Our starting design was an 89-residue helical minibinder, which sat against a surface made largely of loops on a cyclophilin-like domain-containing protein from Actinomycetes. Every structure and binding outcome here was predicted by computer, and none was measured.

The starting design: MELSEEQKEMVREIMEYVLRRAAKDPSFLRKEREFVRSGDYSMYRSLFRFLGEQHGIMSDEEIDRLVDALKEEILRMVDEEFEEFLRRQ

The target, possibly one domain of the full protein: MKISITIGGERFSATIQDSAAGRDLVAQLPLTIDMTDHGSVEKTGPLPSPLSLAGQPDGADPEVGDVGYYAPGNDFVLYYGDQSYFPGIVIIGRLDGDAAGRIAGLEGAVTATVDVYAP

Backbone model:
Amino acid sequence: MKISITIGGERFSATIQDSAAGRDLVAQLPLTIDMTDHGSVEKTGPLPSPLSLAGQPDGADPEVGDVGYYAPGNDFVLYYGDQSYFPGIVIIGRLDGDAAGRIAGLEGAVTATVDVYAP
Amino acid sequence: MELSEEQKEMVREIMEYVLRRAAKDPSFLRKEREFVRSGDYSMYRSLFRFLGEQHGIMSDEEIDRLVDALKEEILRMVDEEFEEFLRRQ
Repeated sequence: MKISITIGGERFSATIQDSAAGRDLVAQLPLTIDMTDHGSVEKTGPLPSPLSLAGQPDGADPEVGDVGYYAPGNDFVLYYGDQSYFPGIVIIGRLDGDAAGRIAGLEGAVTATVDVYAP
Repeated sequence: MELSEEQKEMVREIMEYVLRRAAKDPSFLRKEREFVRSGDYSMYRSLFRFLGEQHGIMSDEEIDRLVDALKEEILRMVDEEFEEFLRRQ
């Protein structure tokens, strides 16, 4: 499943896993998510409804470029920096191309429009 | 409040993950210190709730009591990590 993410006139794309969590995310689109930096590694912002954790481990060690879901906070997450294992992290997809590096360059709080990908 | 051995282990595990992240990410450490010093323990509350759901039912009242019991220790540990970060600069 492919989604688009638009921030401040910049457009990114991501590939979402065909998991219960990934399908639940896509079913909520389109979304507007106010996102802030959490530490120096991620943009994060709230989802309106939770994602299913069926088939997911208790946590994950995200990689740069991962699209995540932080279950304890019900947050949509874009990883642009290196982090360690943390409980409650669910990996739901990957940013396409070099989007992580471009997202890392976006300073401060942003508003993301997330929708099903359409060329 | 007297913690069960399971509760003590859960707290120890959570603090290990939090402090490990704080050691790698000064921006995270600064923000976390600001939160706990202002009385905002919401990250810990949400983690305790999440882990409680994974291993059994824990009421909101039990979670609140756990956070209240641990506030001073959490603050002390976060302040100590921040002081250690400053010594390494």

On the binder's first helix, Y17 lay against target Y85, F86 and P87, and V18 also met F86. Binder R21 and K24 formed salt bridges with target E42 and D82, respectively, while binder D25, S27 and F28 covered the target's H38 to S40 stretch. From the third helix, S46 touched target P72, L47 met target F86, F50 nestled among target L53, A71, P72 and G88, and Q54 hydrogen-bonded to target D58.

## R20F

We began on the binder's first helix with R20F, which ranked far lower than the start. The arginine had only grazed target S84, yet with phenylalanine the binder could not be placed reliably. So faint a contact did not explain so large a drop.

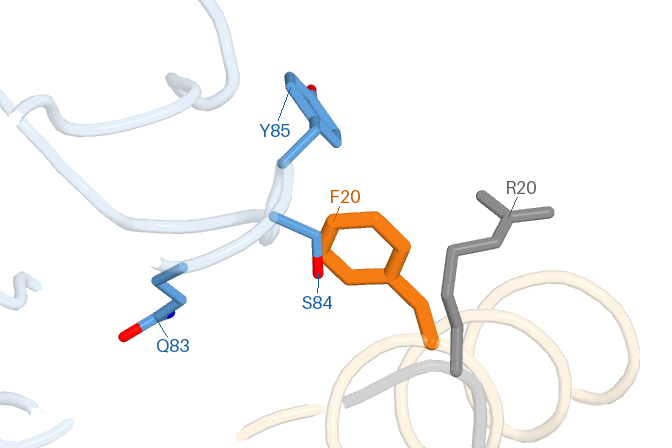
R20F laid onto the earlier design's pose near target Q83, S84 and Y85, with the old side chain gray, the new one orange and target residues blue. Only one of the repeated predictions is pictured each time, with dashes for its possible hydrogen bonds; some don't hold up in repeat predictions, and the text doesn't count them.

## F28E

With F28E, predicted binding was much weaker. The ring on the second helix had rested against target H38, and the variant had no dependable binding position. A charged, flexible glutamate was presumably a poor substitute for that flat, nonpolar face.

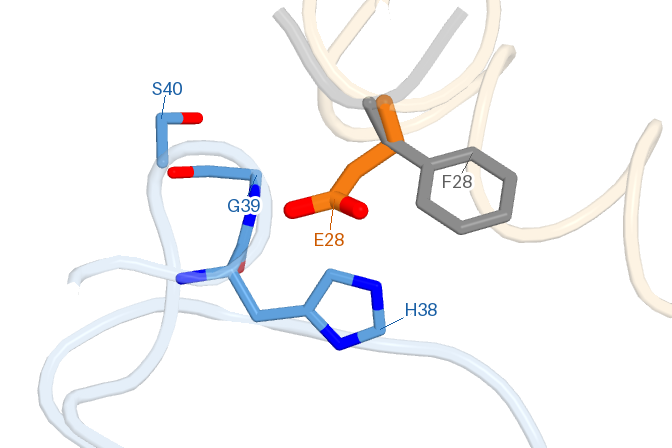
F28E overlaid on the earlier pose, with target H38, G39 and S40.

## Q54A

The modelled interface deteriorated sharply with Q54A, on the third helix. Alanine could not supply glutamine's hydrogen bond to target D58, which may be why the arrangement of the complex became uncertain.

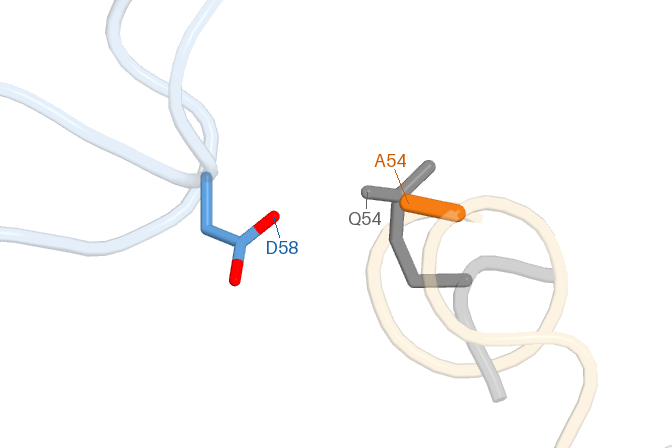
Q54A beside target D58.

## Y17R

Back on the first helix, Y17R was predicted to bind far worse. Tyrosine had leaned on target Y85, F86 and P87, whereas the arginine variant found no convincing fit. A long, charged side chain probably suited this patch of rings poorly.

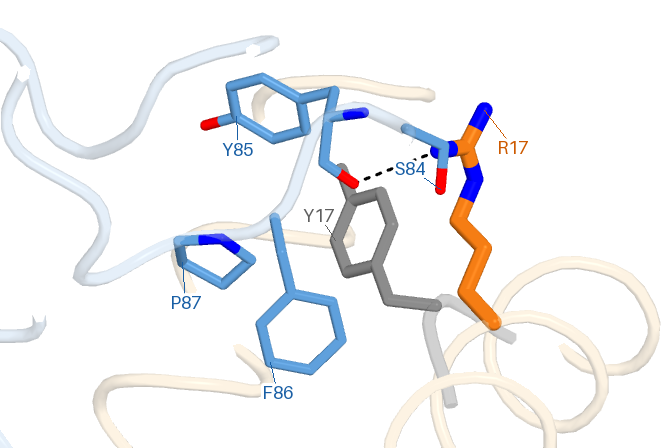
Y17R with target S84, Y85, F86 and P87.

## Y17M

At the same position, Y17M ranked far below the start. Methionine offered the target's Y85 to P87 loop a flexible, nonpolar chain in place of a ring, but the binder's placement was again unresolved. Charge alone therefore seemed unlikely to explain the trouble here.

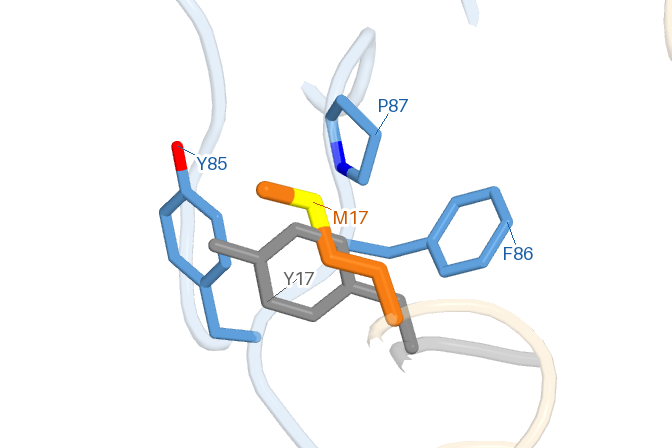
Y17M against target Y85, F86 and P87.

## Q54Y

Q54Y made predicted binding much weaker. Tyrosine's hydroxyl could in principle have replaced glutamine's hydrogen bond to target D58, but no trustworthy complex emerged. Perhaps the rigid ring was too bulky, or held its donor out of reach.

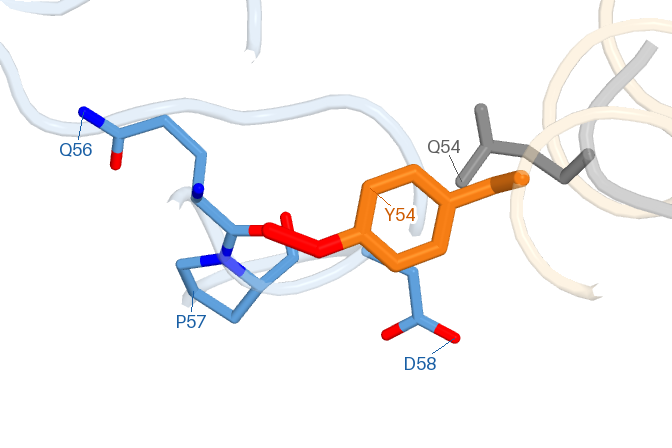
Q54Y near target Q56, P57 and D58.

## S46G

With S46G, on the third helix, the modelled interface improved. Serine had rested on target P72, which glycine hardly reached, but neighbouring residues gained contacts: binder L47 with target P87, and binder F50 and L51 with target D58. Glycine usually costs a helix some stability, yet removing the side chain may have let this one settle closer to the target. The change was carried forward in the working design.

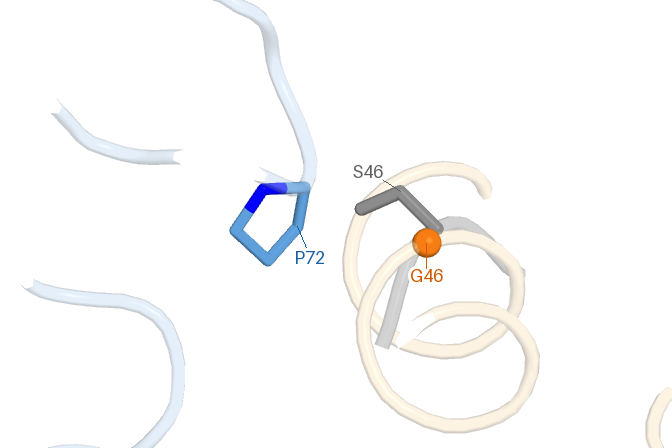
S46G next to target P72.

## F28S

F28S ranked far lower than the new working design. The ring that had covered target H38 gave way to a small hydroxyl-bearing side chain, and the binder lost its well-defined position. Together with the glutamate result, this suggested a need for nonpolar bulk, whether to meet the histidine or to support the binder's own fold.

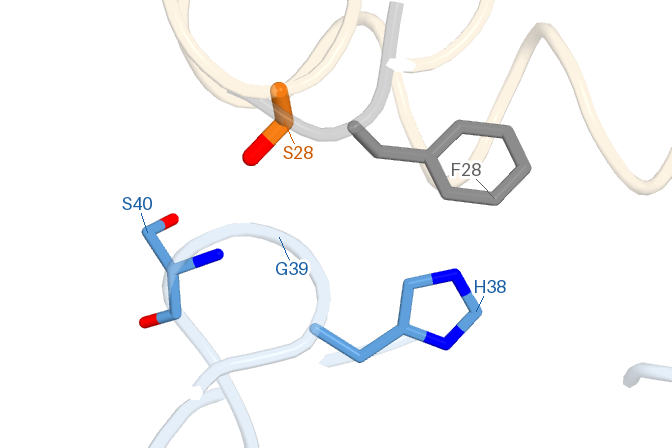
F28S superimposed on the earlier pose, with target H38, G39 and S40.

## Y17F

Predicted binding was weaker with Y17F. This change removed only a hydroxyl, and phenylalanine still lay against target Y85, F86 and P87, just as tyrosine had. The contacts left the decline unexplained.

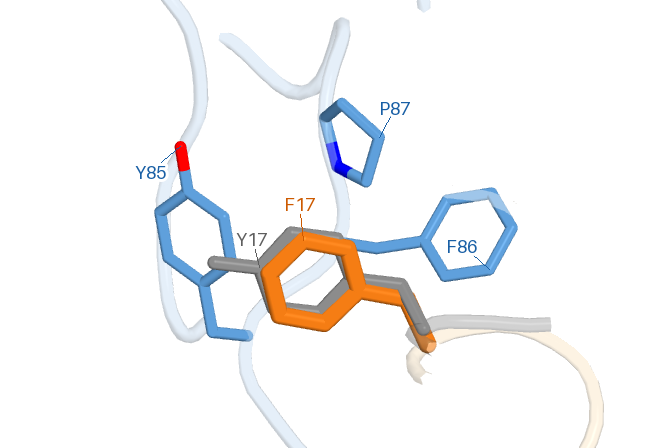
Y17F alongside target Y85, F86 and P87.

## S27Y

On the second helix, S27Y was predicted to bind much worse. Serine had sat against target G39, and with tyrosine no clear binding arrangement remained. Touching a glycine means approaching the backbone closely, so there was probably little room for a large ring.

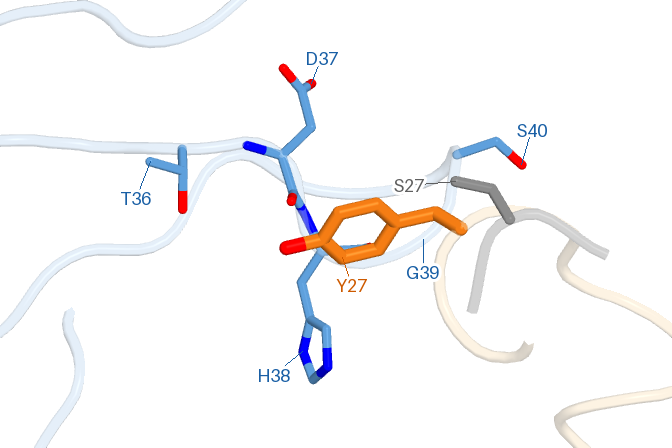
S27Y laid onto the earlier pose, beside target T36, D37, H38, G39 and S40.

## F50Y

F50Y caused the modelled interface to deteriorate severely. Phenylalanine on the third helix had been surrounded by target L53, D58, A71, P72 and G88, and one added hydroxyl left the docking in doubt. That snug, largely nonpolar site may have lacked the space for a polar tip.

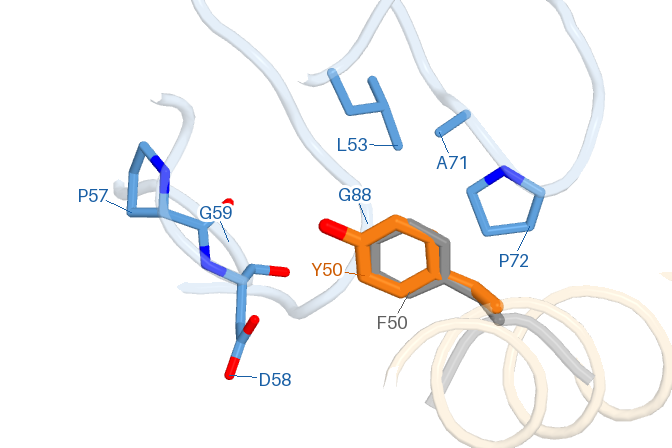
F50Y among target L53, P57, D58, G59, A71, P72 and G88.

## F50L

F50L ranked far below the working design as well. Leucine kept the position nonpolar, but the binder could no longer be seated with any certainty. Greasiness was apparently not enough, and the site between target L53 and P72 seemed to call for phenylalanine's reach and flat shape.

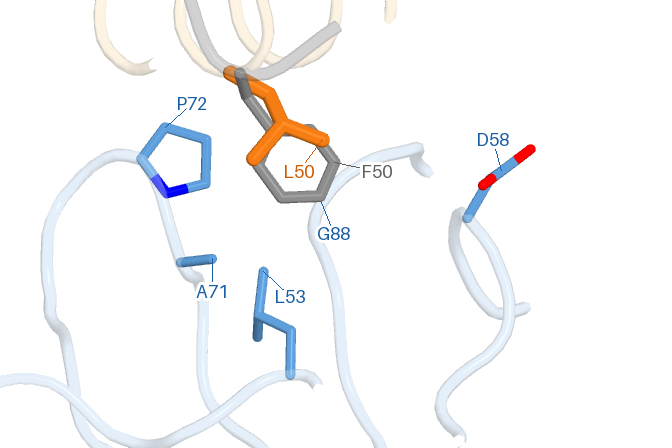
F50L with target L53, D58, A71, P72 and G88.

## H55Y

Further along the third helix, H55Y gave much weaker predicted binding. In the working design, histidine both pressed against target D58 and hydrogen-bonded to it. The variant yielded no reliable complex, possibly because the longer tyrosine could not fit while offering its hydroxyl to that carboxylate.

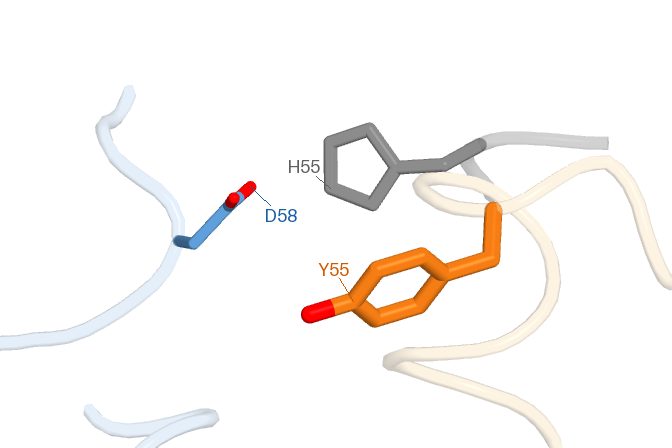
H55Y overlaid on the earlier pose, near target D58.

## L51Y

One helical turn away, L51Y was predicted to bind far worse. Tyrosine kept leucine's contacts with target D58 and P87, and even added a hydrogen bond to the D58 backbone. Across the interface, however, binder R21 stopped resting on target Q83, and binder K24 lost both its packing and its salt bridge with target D82. The larger ring may have tilted the binder, gaining a local bond at the first helix's expense.

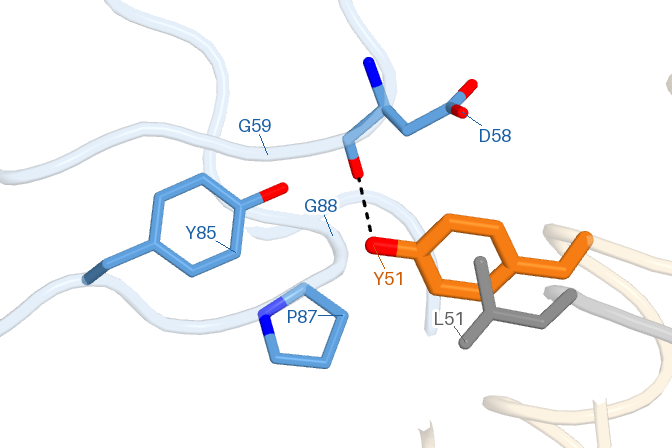
L51Y amid target D58, G59, Y85, P87 and G88.

## L47M

The modelled interface deteriorated greatly with L47M. Leucine had reached from the third helix to target F86 and P87, while methionine left the binder without a settled orientation. Both are hydrophobic, so leucine's compact, branched shape was plausibly what mattered.

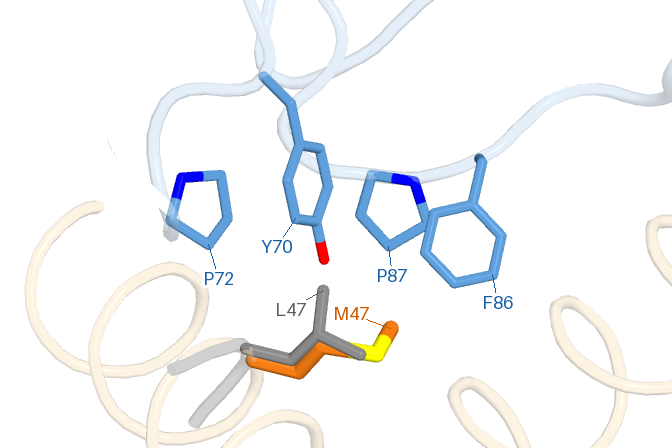
L47M superimposed on the earlier pose, with target Y70, P72, F86 and P87.

## H55N

H55N ranked lower than the working design. Where histidine had bonded to and leaned on target D58, asparagine made no lasting contact with the target, and binder K24 also ceased to pack against target D82. Asparagine can donate hydrogen bonds, but was probably too short to do so here.

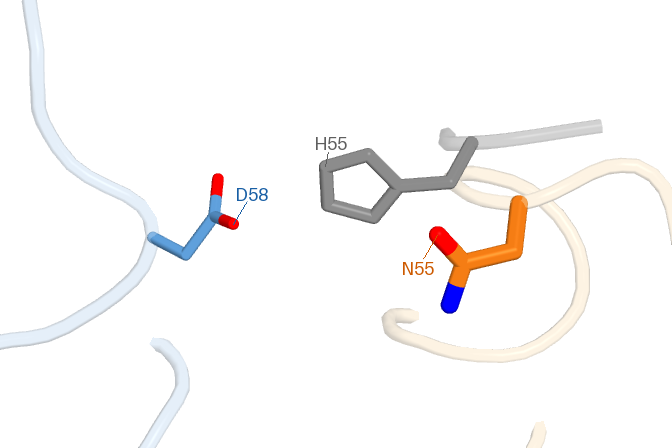
H55N beside target D58.

## Y17A

Predicted binding was stronger with Y17A. Alanine gave up target Y85 but still touched F86 and P87. Meanwhile binder R20 came to rest on target S84 and binder L47 reached target Y70, although binder K24 lost its packing against target D82.

Arginine, methionine and phenylalanine had all kept this position bulky, so alanine's small size may have allowed a closer fit. The comparison was imperfect, since the first two were tried without S46G. Y17A joined S46G in the working design.

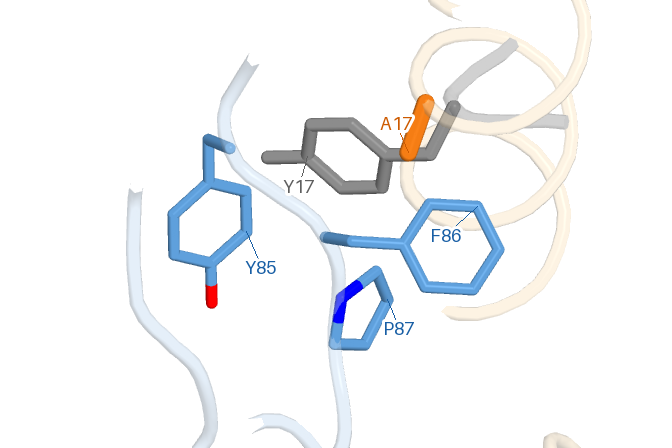
Y17A facing target Y85, F86 and P87.

## H55K

H55K left predicted binding essentially unchanged. Lysine formed a salt bridge with target D58 in place of histidine's hydrogen bond and packing, apparently an even exchange. The working design kept its histidine.

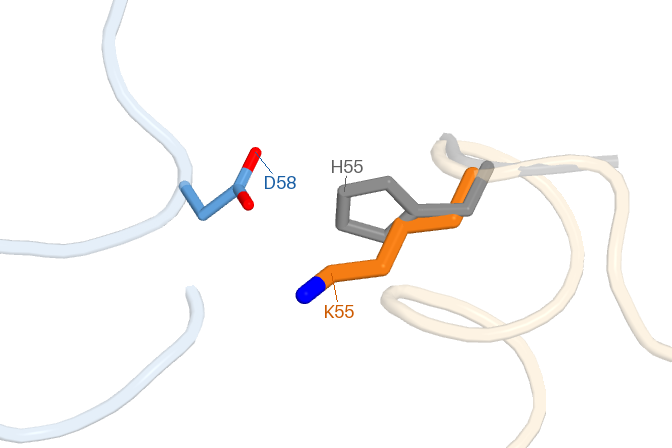
H55K with target D58.

## The resulting design and its target

The best design overall was S46G/Y17A, which ranked far higher than the start and had a confidently predicted interface.

Its sequence: MELSEEQKEMVREIMEAVLRRAAKDPSFLRKEREFVRSGDYSMYRGLFRFLGEQHGIMSDEEIDRLVDALKEEILRMVDEEFEEFLRRQ

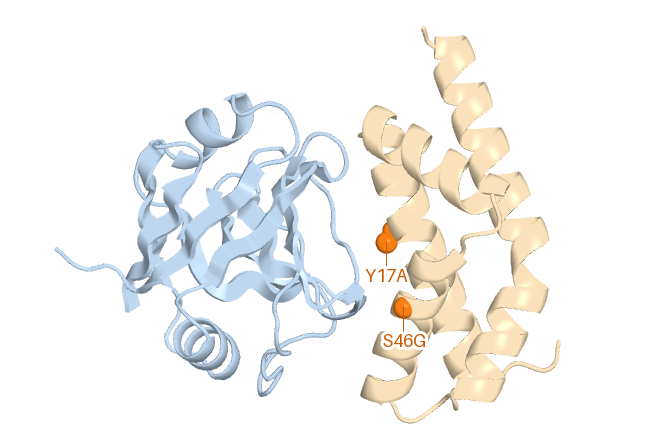
The whole final complex, with the target pale blue, the binder pale orange and the side chains changed by S46G/Y17A as orange spheres.

So what did this target want from a binder? The predictions favored closely fitted nonpolar side chains: phenylalanine at binder position 50 among target L53, A71, P72 and G88, leucines at 47 and 51 around target P87, and phenylalanine at 28 against target H38. Binder V18, never varied, added packing on target F86.

Polar contacts framed that packing. Binder R21 and K24 paired with target E42 and D82, and binder D25 hydrogen-bonded to target S40, though no variant tested these positions. At binder position 55, the predictions favored a donor able to meet target D58, either histidine or lysine. They also favored keeping binder R20 and Q54, although both were varied only in the starting design, and Q54 was no longer among the final contacts.

Elsewhere the predictions favored small side chains on the binder: alanine at 17, serine at 27 and glycine at 46. They argued against tyrosine at 27, 50, 51, 54 or 55, against polar replacements at 28, and against treating hydrophobic residues as interchangeable at 47 and 50. On this modelled surface, the seating of the whole binder appeared to matter more than an extra contact from any one side chain.